# An antibody Fv against a Paenibacillus WYL domain-containing protein

The target, a WYL domain-containing protein from unclassified Paenibacillus, or possibly one domain of it: MEVSRYIGRTVEIIYLDRHNRFSQRTVVIKSAEGQRVHAYCLEQRGPRTFIIGNIMAVCPIRVGEVV

The starting heavy and light chains, each numbered sequentially: VH: QVQLQESGPGLVKPSETLSLTCTVSGGSMSSIYDWWGWIRQPPGKGLEWIGSISYSGIAHYNPSLKSRVTISVDTSKNQFSLKMNSMTAADTAVYYCAREFLVFDPSTREYLGPGIDYWGQGTLVTVSS VL: QSALTQPPSVSGAPGQRVAISCTGSSANLSPDMPAHWYQQLPRTAPKLLIYGGKFRASGVPDRFSGSQSGTSASLVITGLQPEDEADYFCQSTDASLIALVFGTGTKVTVL

Modelled complex:
Amino acid sequence: MEVSRYIGRTVEIIYLDRHNRFSQRTVVIKSAEGQRVHAYCLEQRGPRTFIIGNIMAVCPIRVGEVV
Amino acid sequence: QVQLQESGPGLVKPSETLSLTCTVSGGSMSSIYDWWGWIRQPPGKGLEWIGSISYSGIAHYNPSLKSRVTISVDTSKNQFSLKMNSMTAADTAVYYCAREFLVFDPSTREYLGPGIDYWGQGTLVTVSS
Amino acid sequence: QSALTQPPSVSGAPGQRVAISCTGSSANLSPDMPAHWYQQLPRTAPKLLIYGGKFRASGVPDRFSGSQSGTSASLVITGLQPEDEADYFCQSTDASLIALVFGTGTKVTVL
């Protein structure tokens, strides 16, 4: 997966967390290194680290769309 | 209704690469809640999940097959594909393409592990000299 | 290594009730990773019957029902019909492998 192509972008993701729960989240991708993605989570209004292997789907939000 | 159709050769020689394509019709592939998967069934035996891919290209694979499997998607053609290297007689099976969907429980408002709501008709692949 | 265990076969007379179990582990069968059920008629692709442990797929008669408790799930067929003679598979997600997993399959025979 090429998460680096979304650095600086707002995306929607489907994420499988450490408690085996799926969620949809809206995040701003800040950086990607190794197996980790550093982002700002809009719902939680703070920084969040995601495990790349647990990101199940990504969709960039188009320019001009309101979340 | 979404329809899925497998295409590709029915006969593959040992050590060669299987290449299958699934064409999606009657609907769009563009949902983050869906994955496009491959499943196989040896004659008279059970079902084995091979892997799946999101429309944006995020793939997950059965760990026992991962070293020799690649799944790809081409949304402009409404297609996804399977490539499986180093085929042996043990790989003889009916190969299905399928749509996986993330389950939503409206009473709890939680997402649950995916099911499979559309299957292709299946294509028999025989590995024989 | 992930598989869901089902009995190899069950049988019943027309009109009777049969039940098919699907047994897993906390990694591959749970409230968050529920069982889904498929019917496979001879020489056909599987068809979704029950998803999320208990919800019937569109067009599935209400004589098919599903339930789940702990690491076990059950598919029940009441009012058994000759056309119900098929193979039945459960399926879930193994969270530790991030992989879909199928049950071993159950042949239903109508006597």

All structures and binding outcomes described here were computed, and none was measured in an assay.

## CDR-H1, CDR-H2 and the target's strands

The first variant, heavy I32G + Y55F + I58L, greatly reduced predicted binding relative to the starting design, which remained the template. Heavy I32 had lain against target I14 and C59, heavy Y55 against C59, and heavy I58 along target residues 55 to 58. The variant could not be placed reliably on the target. Glycine removes a whole hydrophobic side chain, a plausible cost, but the three changes could not be judged separately.

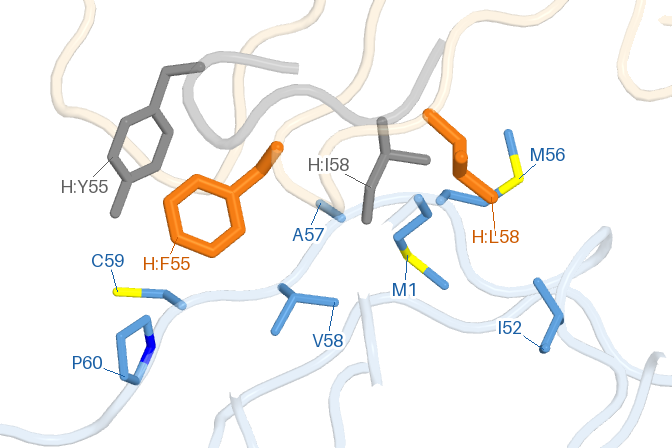
Heavy I58L and Y55F, laid onto the template's pose near target M56, A57, V58 and C59, with old side chains in gray, new ones in orange and target residues in blue. Here and below, any dashes link polar atoms that lie close in one sampled model; the text counts only contacts that most of the models share.

Heavy S54K reduced predicted binding and was not kept. The small serine had sat against target A57, whereas the lysine found no lasting partner and the antibody adopted a different pose. A long, charged side chain probably did not fit where the loop approached the strand so closely.

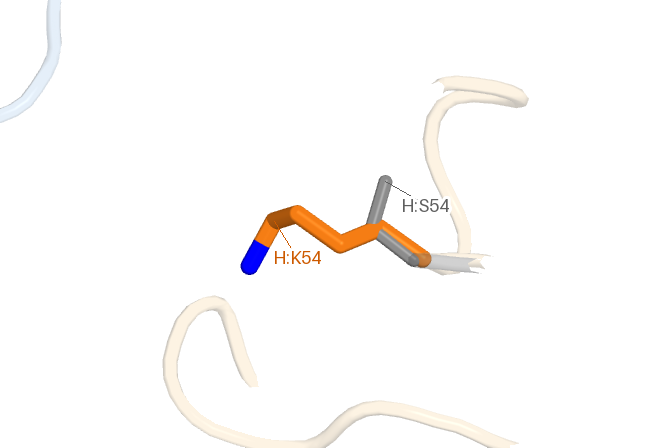
Heavy S54K, with the template laid onto the new pose and no target residue near enough to draw.

With heavy I32L + Y55D + G113V, predicted binding fell sharply, and the template stood. No dependable pose emerged. The changes reshaped the side chain on target I14 and C59, put a negative charge beside C59, and added bulk at a glycine that had only grazed target F22. Any of these might have been responsible.

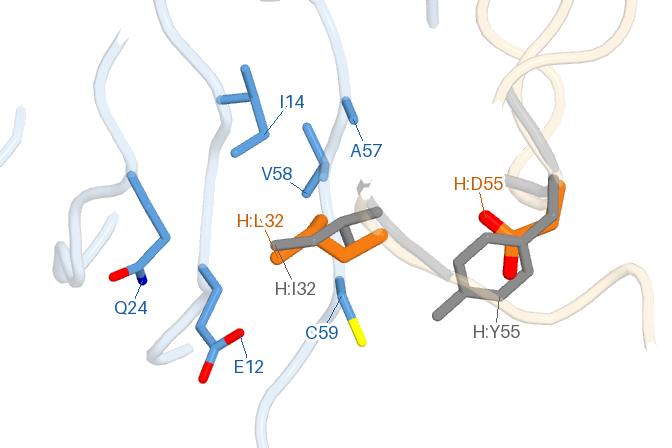
Heavy I32L and Y55D, laid onto the template's pose near target I14, A57 and C59.

Heavy Y33F left predicted binding essentially unchanged, so the tyrosine stayed. The phenylalanine preserved the contact with target I14 and also reached Q24. This suggested that the ring, more than its hydroxyl, was the useful part in this template.

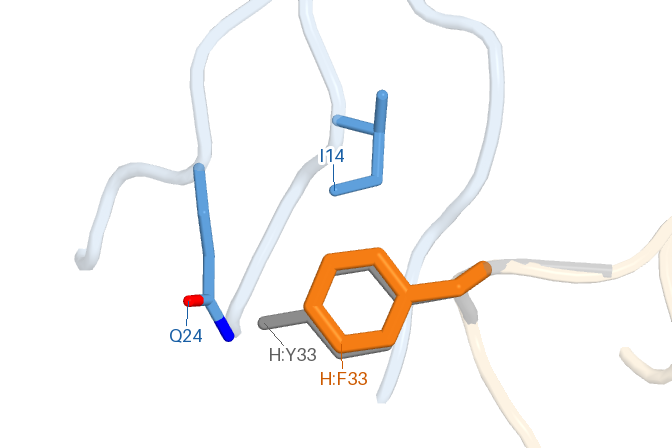
Heavy Y33F beside target I14 and Q24.

Predicted binding was reduced by heavy S54L + I58Y + L102V, which was set aside. The antibody bound in another pose, where heavy L54 had lost target A57, heavy Y58 had left residues 55 to 58 for E43, and heavy V102 had traded I14 and F22 for Y40. The two enlarged CDR-H2 side chains may have been hard to accommodate at the original site.

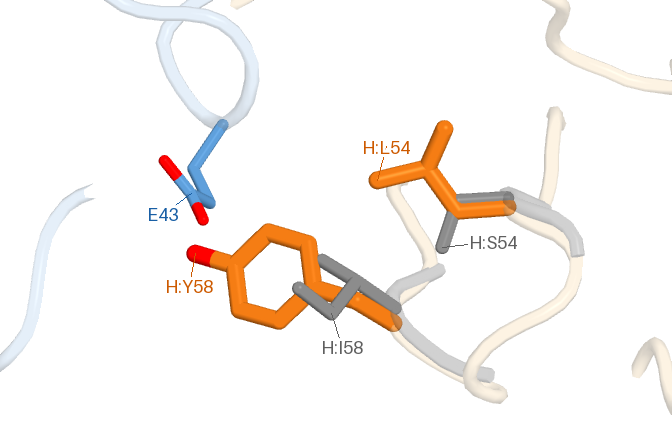
Heavy I58Y and S54L near target E43, with the template laid onto the new pose.

Heavy S54F + S56L + P114Y also reduced predicted binding and was dropped. Heavy F54 touched target A57 and V58, and heavy Y114 stayed on F22, but heavy L56 met M1 and could not form the serine's hydrogen bond to the V58 backbone. Although heavy I32 and Y33 gained contacts with target Q24, heavy W35 lost I14 and heavy I58 lost A57 and V58. The extra bulk seemed to have displaced existing packing.

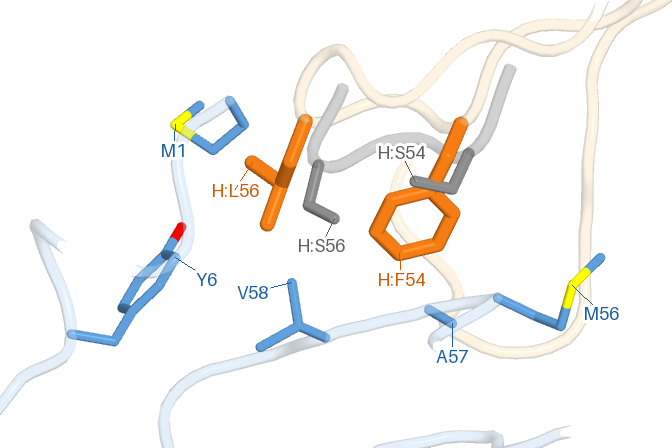
Heavy S54F and S56L near target M1, A57 and V58.

## CDR-H3 and the hydrophobic face

For heavy L102M, predicted binding was about the same, and leucine was retained. It had bridged target I14 and F22, while methionine touched only F22. Around that ring, heavy P114 lost contact and light T93 gained it. Heavy Y111 also reached target S23, and light M33 let go of L16. The flexible methionine apparently redistributed the packing without a net benefit.

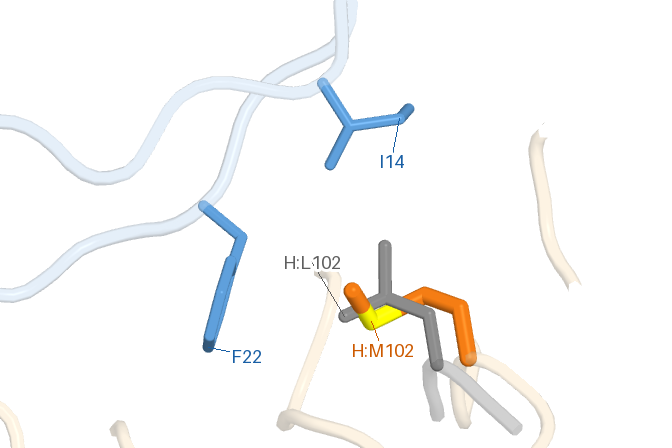
Heavy L102M with target I14 and F22.

A large reduction in predicted binding followed heavy I32N + I58L + Y111E, leaving the template as it was. The model found no convincing placement. Asparagine brought a polar group to the position facing target I14 and C59, and glutamate replaced a ring that had rested on F22. Both are poor chemical matches for nonpolar partners, though neither was separated from the other or from the change in branching at heavy 58.

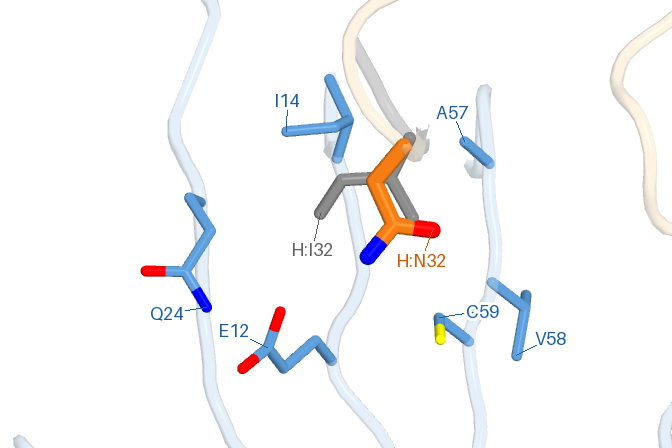
Heavy I32N, laid onto the template's pose near target I14 and C59.

## The surface around target M56

Heavy W35I + light M33Q + light I98F strongly reduced predicted binding and was discarded. Heavy W35 had packed against target I14, M56 and A57 and donated a hydrogen bond to the M56 backbone. Light M33 had covered target L16, N20 and F22, and light I98 had met L16, N54 and M56. With a ring removed, an amide introduced and an isoleucine enlarged on one continuous surface, the pose became uncertain and the individual costs could not be read.

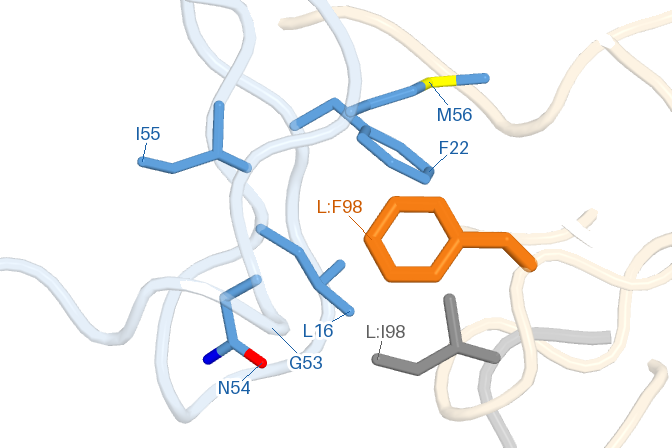
Light I98F among target L16, F22, N54 and M56.

Under heavy W35R + I58W + L102V, predicted binding was much reduced, and the template was kept. Again the modelled complex was unreliable. Arginine put a charge at a position facing target I14, M56 and A57, tryptophan needed more room along residues 55 to 58, and valine shortened the bridge between I14 and F22. Each was a possible liability.

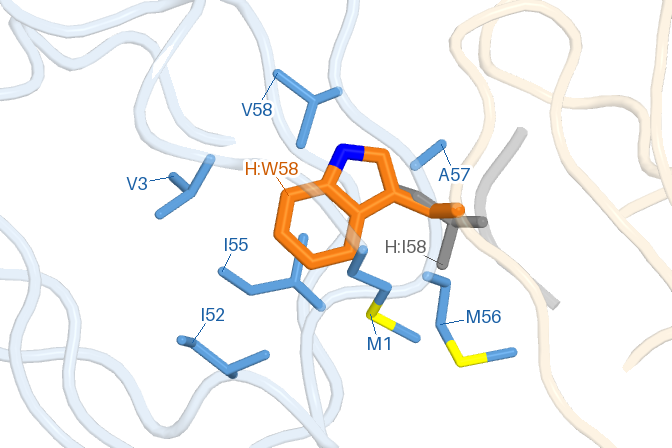
Heavy I58W near target I55, M56, A57 and V58.

Heavy Y55S + H60K + Y111F improved predicted binding and became the template. Heavy S55 gave up the tyrosine's contact with target C59, which was evidently dispensable in this combination. Heavy K60, like the histidine, hydrogen-bonded to the target G53 backbone and lay against M56, while heavy F111 stayed on F22. Lysine can suit such a site because its tip donates hydrogen bonds while its stem packs. These largely conserved contacts did not explain the gain, however, and no single change could be credited.

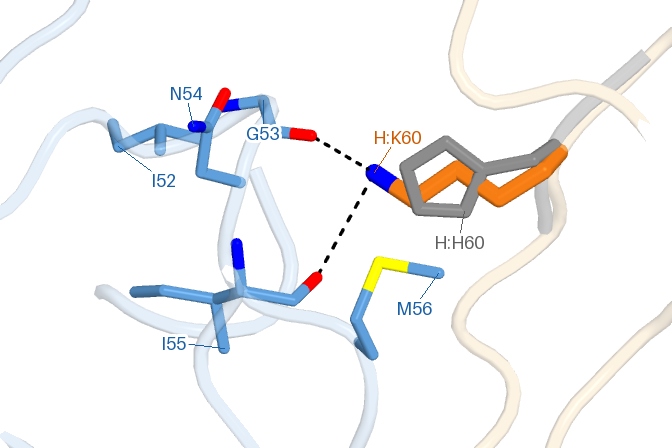
Heavy H60K near target G53, N54 and M56.

## The contacts around target I14 and A57

On the new template, heavy I32H reduced predicted binding severely and was not adopted. The isoleucine now nestled among target E12, I13, I14, A57 and C59, and with histidine no pose could be trusted. This single change showed that the position was sensitive. A compact, branched hydrocarbon probably fitted the mostly nonpolar site better than a flat, polar ring, consistent with the earlier losses in variants carrying glycine, leucine or asparagine here.

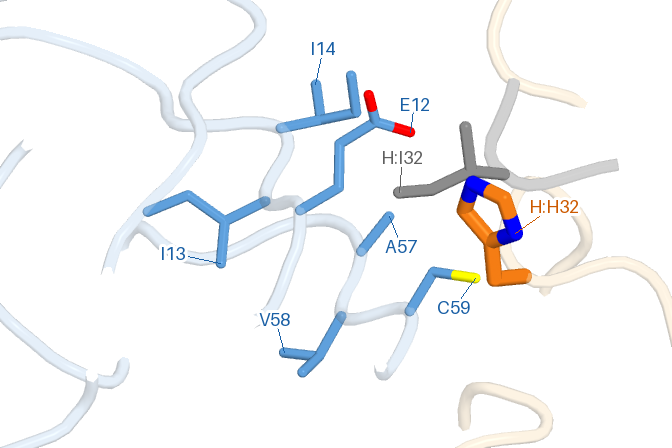
Heavy I32H among target E12, I13, I14, A57 and C59.

Predicted binding dropped steeply with heavy L102P, so leucine stayed. Its contacts with target I14 and F22 gave way to an unresolved pose. Proline has less reach and restricts the backbone, so it may have both removed packing and distorted CDR-H3. The tolerated methionine had imposed neither limitation.

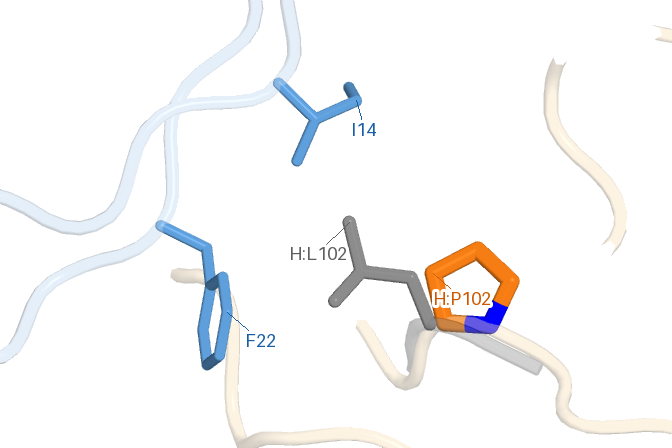
Heavy L102P, laid onto the template's pose beside target I14 and F22.

Heavy W35F improved predicted binding and was carried forward in the template. Tryptophan had contacted target I14 and M56 and hydrogen-bonded to the M56 backbone. Phenylalanine lost that bond and the I14 contact, and packed against M56 and A57. The smaller ring may have seated more comfortably on the strand, outweighing the lost bond. Isoleucine and arginine, tried only in combinations, had offered no such ring.

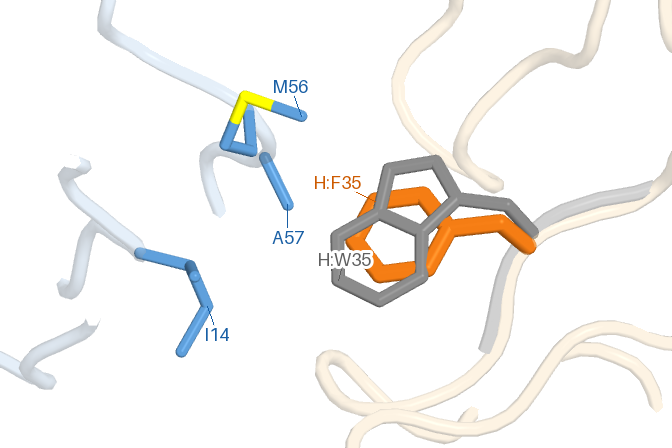
Heavy W35F with target I14, M56 and A57.

Heavy I58Y, now made alone, caused a large reduction in predicted binding and was rejected. Isoleucine had fitted against target I55, M56 and A57. Tyrosine kept M56 but otherwise contacted M1, V3 and V58, with a hydrogen bond to the V3 backbone. Meanwhile, heavy Y33 lost a hydrogen bond to target Q24 that was present in this template. Reaching the target's N-terminus apparently could not compensate for a disturbed fit on the strand.

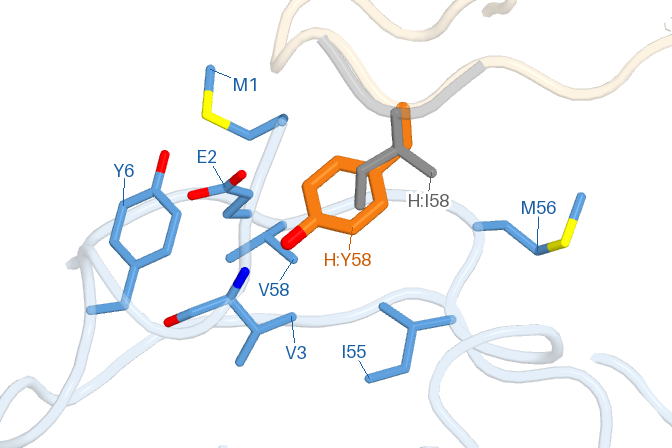
Heavy I58Y near target M1, V3, M56 and V58.

## The rim around target F22

Heavy F101K + light G53S + light T93F made no appreciable difference to predicted binding, and the template was retained. Heavy 101 and light 53 had no persistent target contact before or after. Light F93 newly packed against target F22 and M56, but light M33 and I98 both lost L16, and heavy I32 lost A57. The gains and losses may have cancelled.

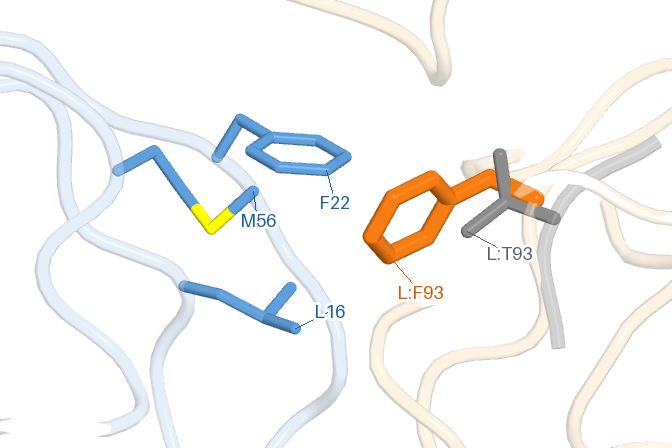
Light T93F near target L16, F22 and M56.

Predicted binding was effectively unchanged by heavy G113S, which was not kept. Serine packed against target F22, which glycine had merely brushed, but neighbouring heavy P114 lost its own contact with that ring. One contact seemed simply to have replaced another.

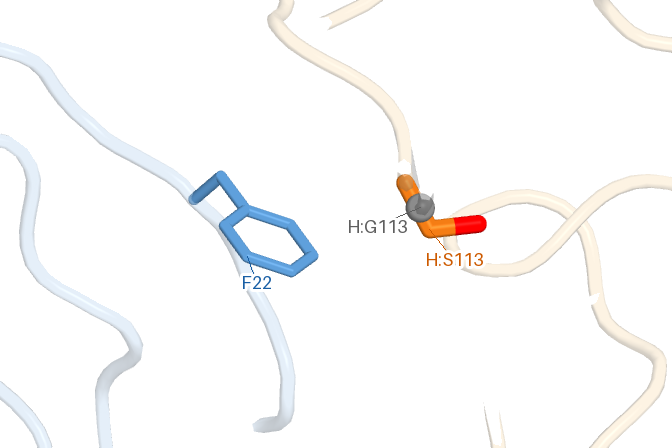
Heavy G113S beside target F22.

## What the target wants from a binder

The best design overall carried heavy W35F + Y55S + H60K + Y111F with the original light chain. It had a confidently modelled interface and greatly improved predicted binding over the start.

Its sequences: VH: QVQLQESGPGLVKPSETLSLTCTVSGGSMSSIYDFWGWIRQPPGKGLEWIGSISSSGIAKYNPSLKSRVTISVDTSKNQFSLKMNSMTAADTAVYYCAREFLVFDPSTREFLGPGIDYWGQGTLVTVSS VL: QSALTQPPSVSGAPGQRVAISCTGSSANLSPDMPAHWYQQLPRTAPKLLIYGGKFRASGVPDRFSGSQSGTSASLVITGLQPEDEADYFCQSTDASLIALVFGTGTKVTVL

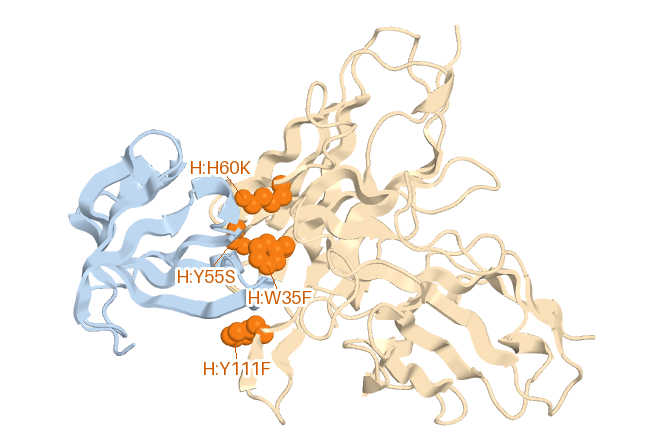
The whole final complex, with the target in pale blue, the binder in pale orange and side chains that differ from the start as orange spheres.

The predictions favored closely fitted hydrophobic side chains on the target's strands. Single changes supported isoleucine at heavy 32, against target I14 and its neighbours; phenylalanine at heavy 35, on M56 and A57; and isoleucine at heavy 58, along I55 to A57. Heavy 102 accepted leucine or methionine against target F22, and heavy 33 accepted tyrosine or phenylalanine against I14.

The favored CDR-H2 kept a small serine at heavy 54 beside target A57, with heavy S56 and K60 hydrogen-bonding to the backbones of V58 and G53. Heavy 55 did not need a ring. Heavy F111 and P114 covered target F22, while light D32 met R21, light A95 met N20, and light M33 and I98 enclosed L16. These positions were altered only in combinations or not at all, except heavy 54, so their preferences were less certain.

The predictions argued against histidine at heavy 32, proline at heavy 102, large side chains at heavy 54 and large rings at heavy 58. Adding contacts around target F22 brought no predicted gain when others were lost in exchange. Overall, they favored preserving the fit across target I14, F22, M56 and A57 over adding bulk or reaching for new partners.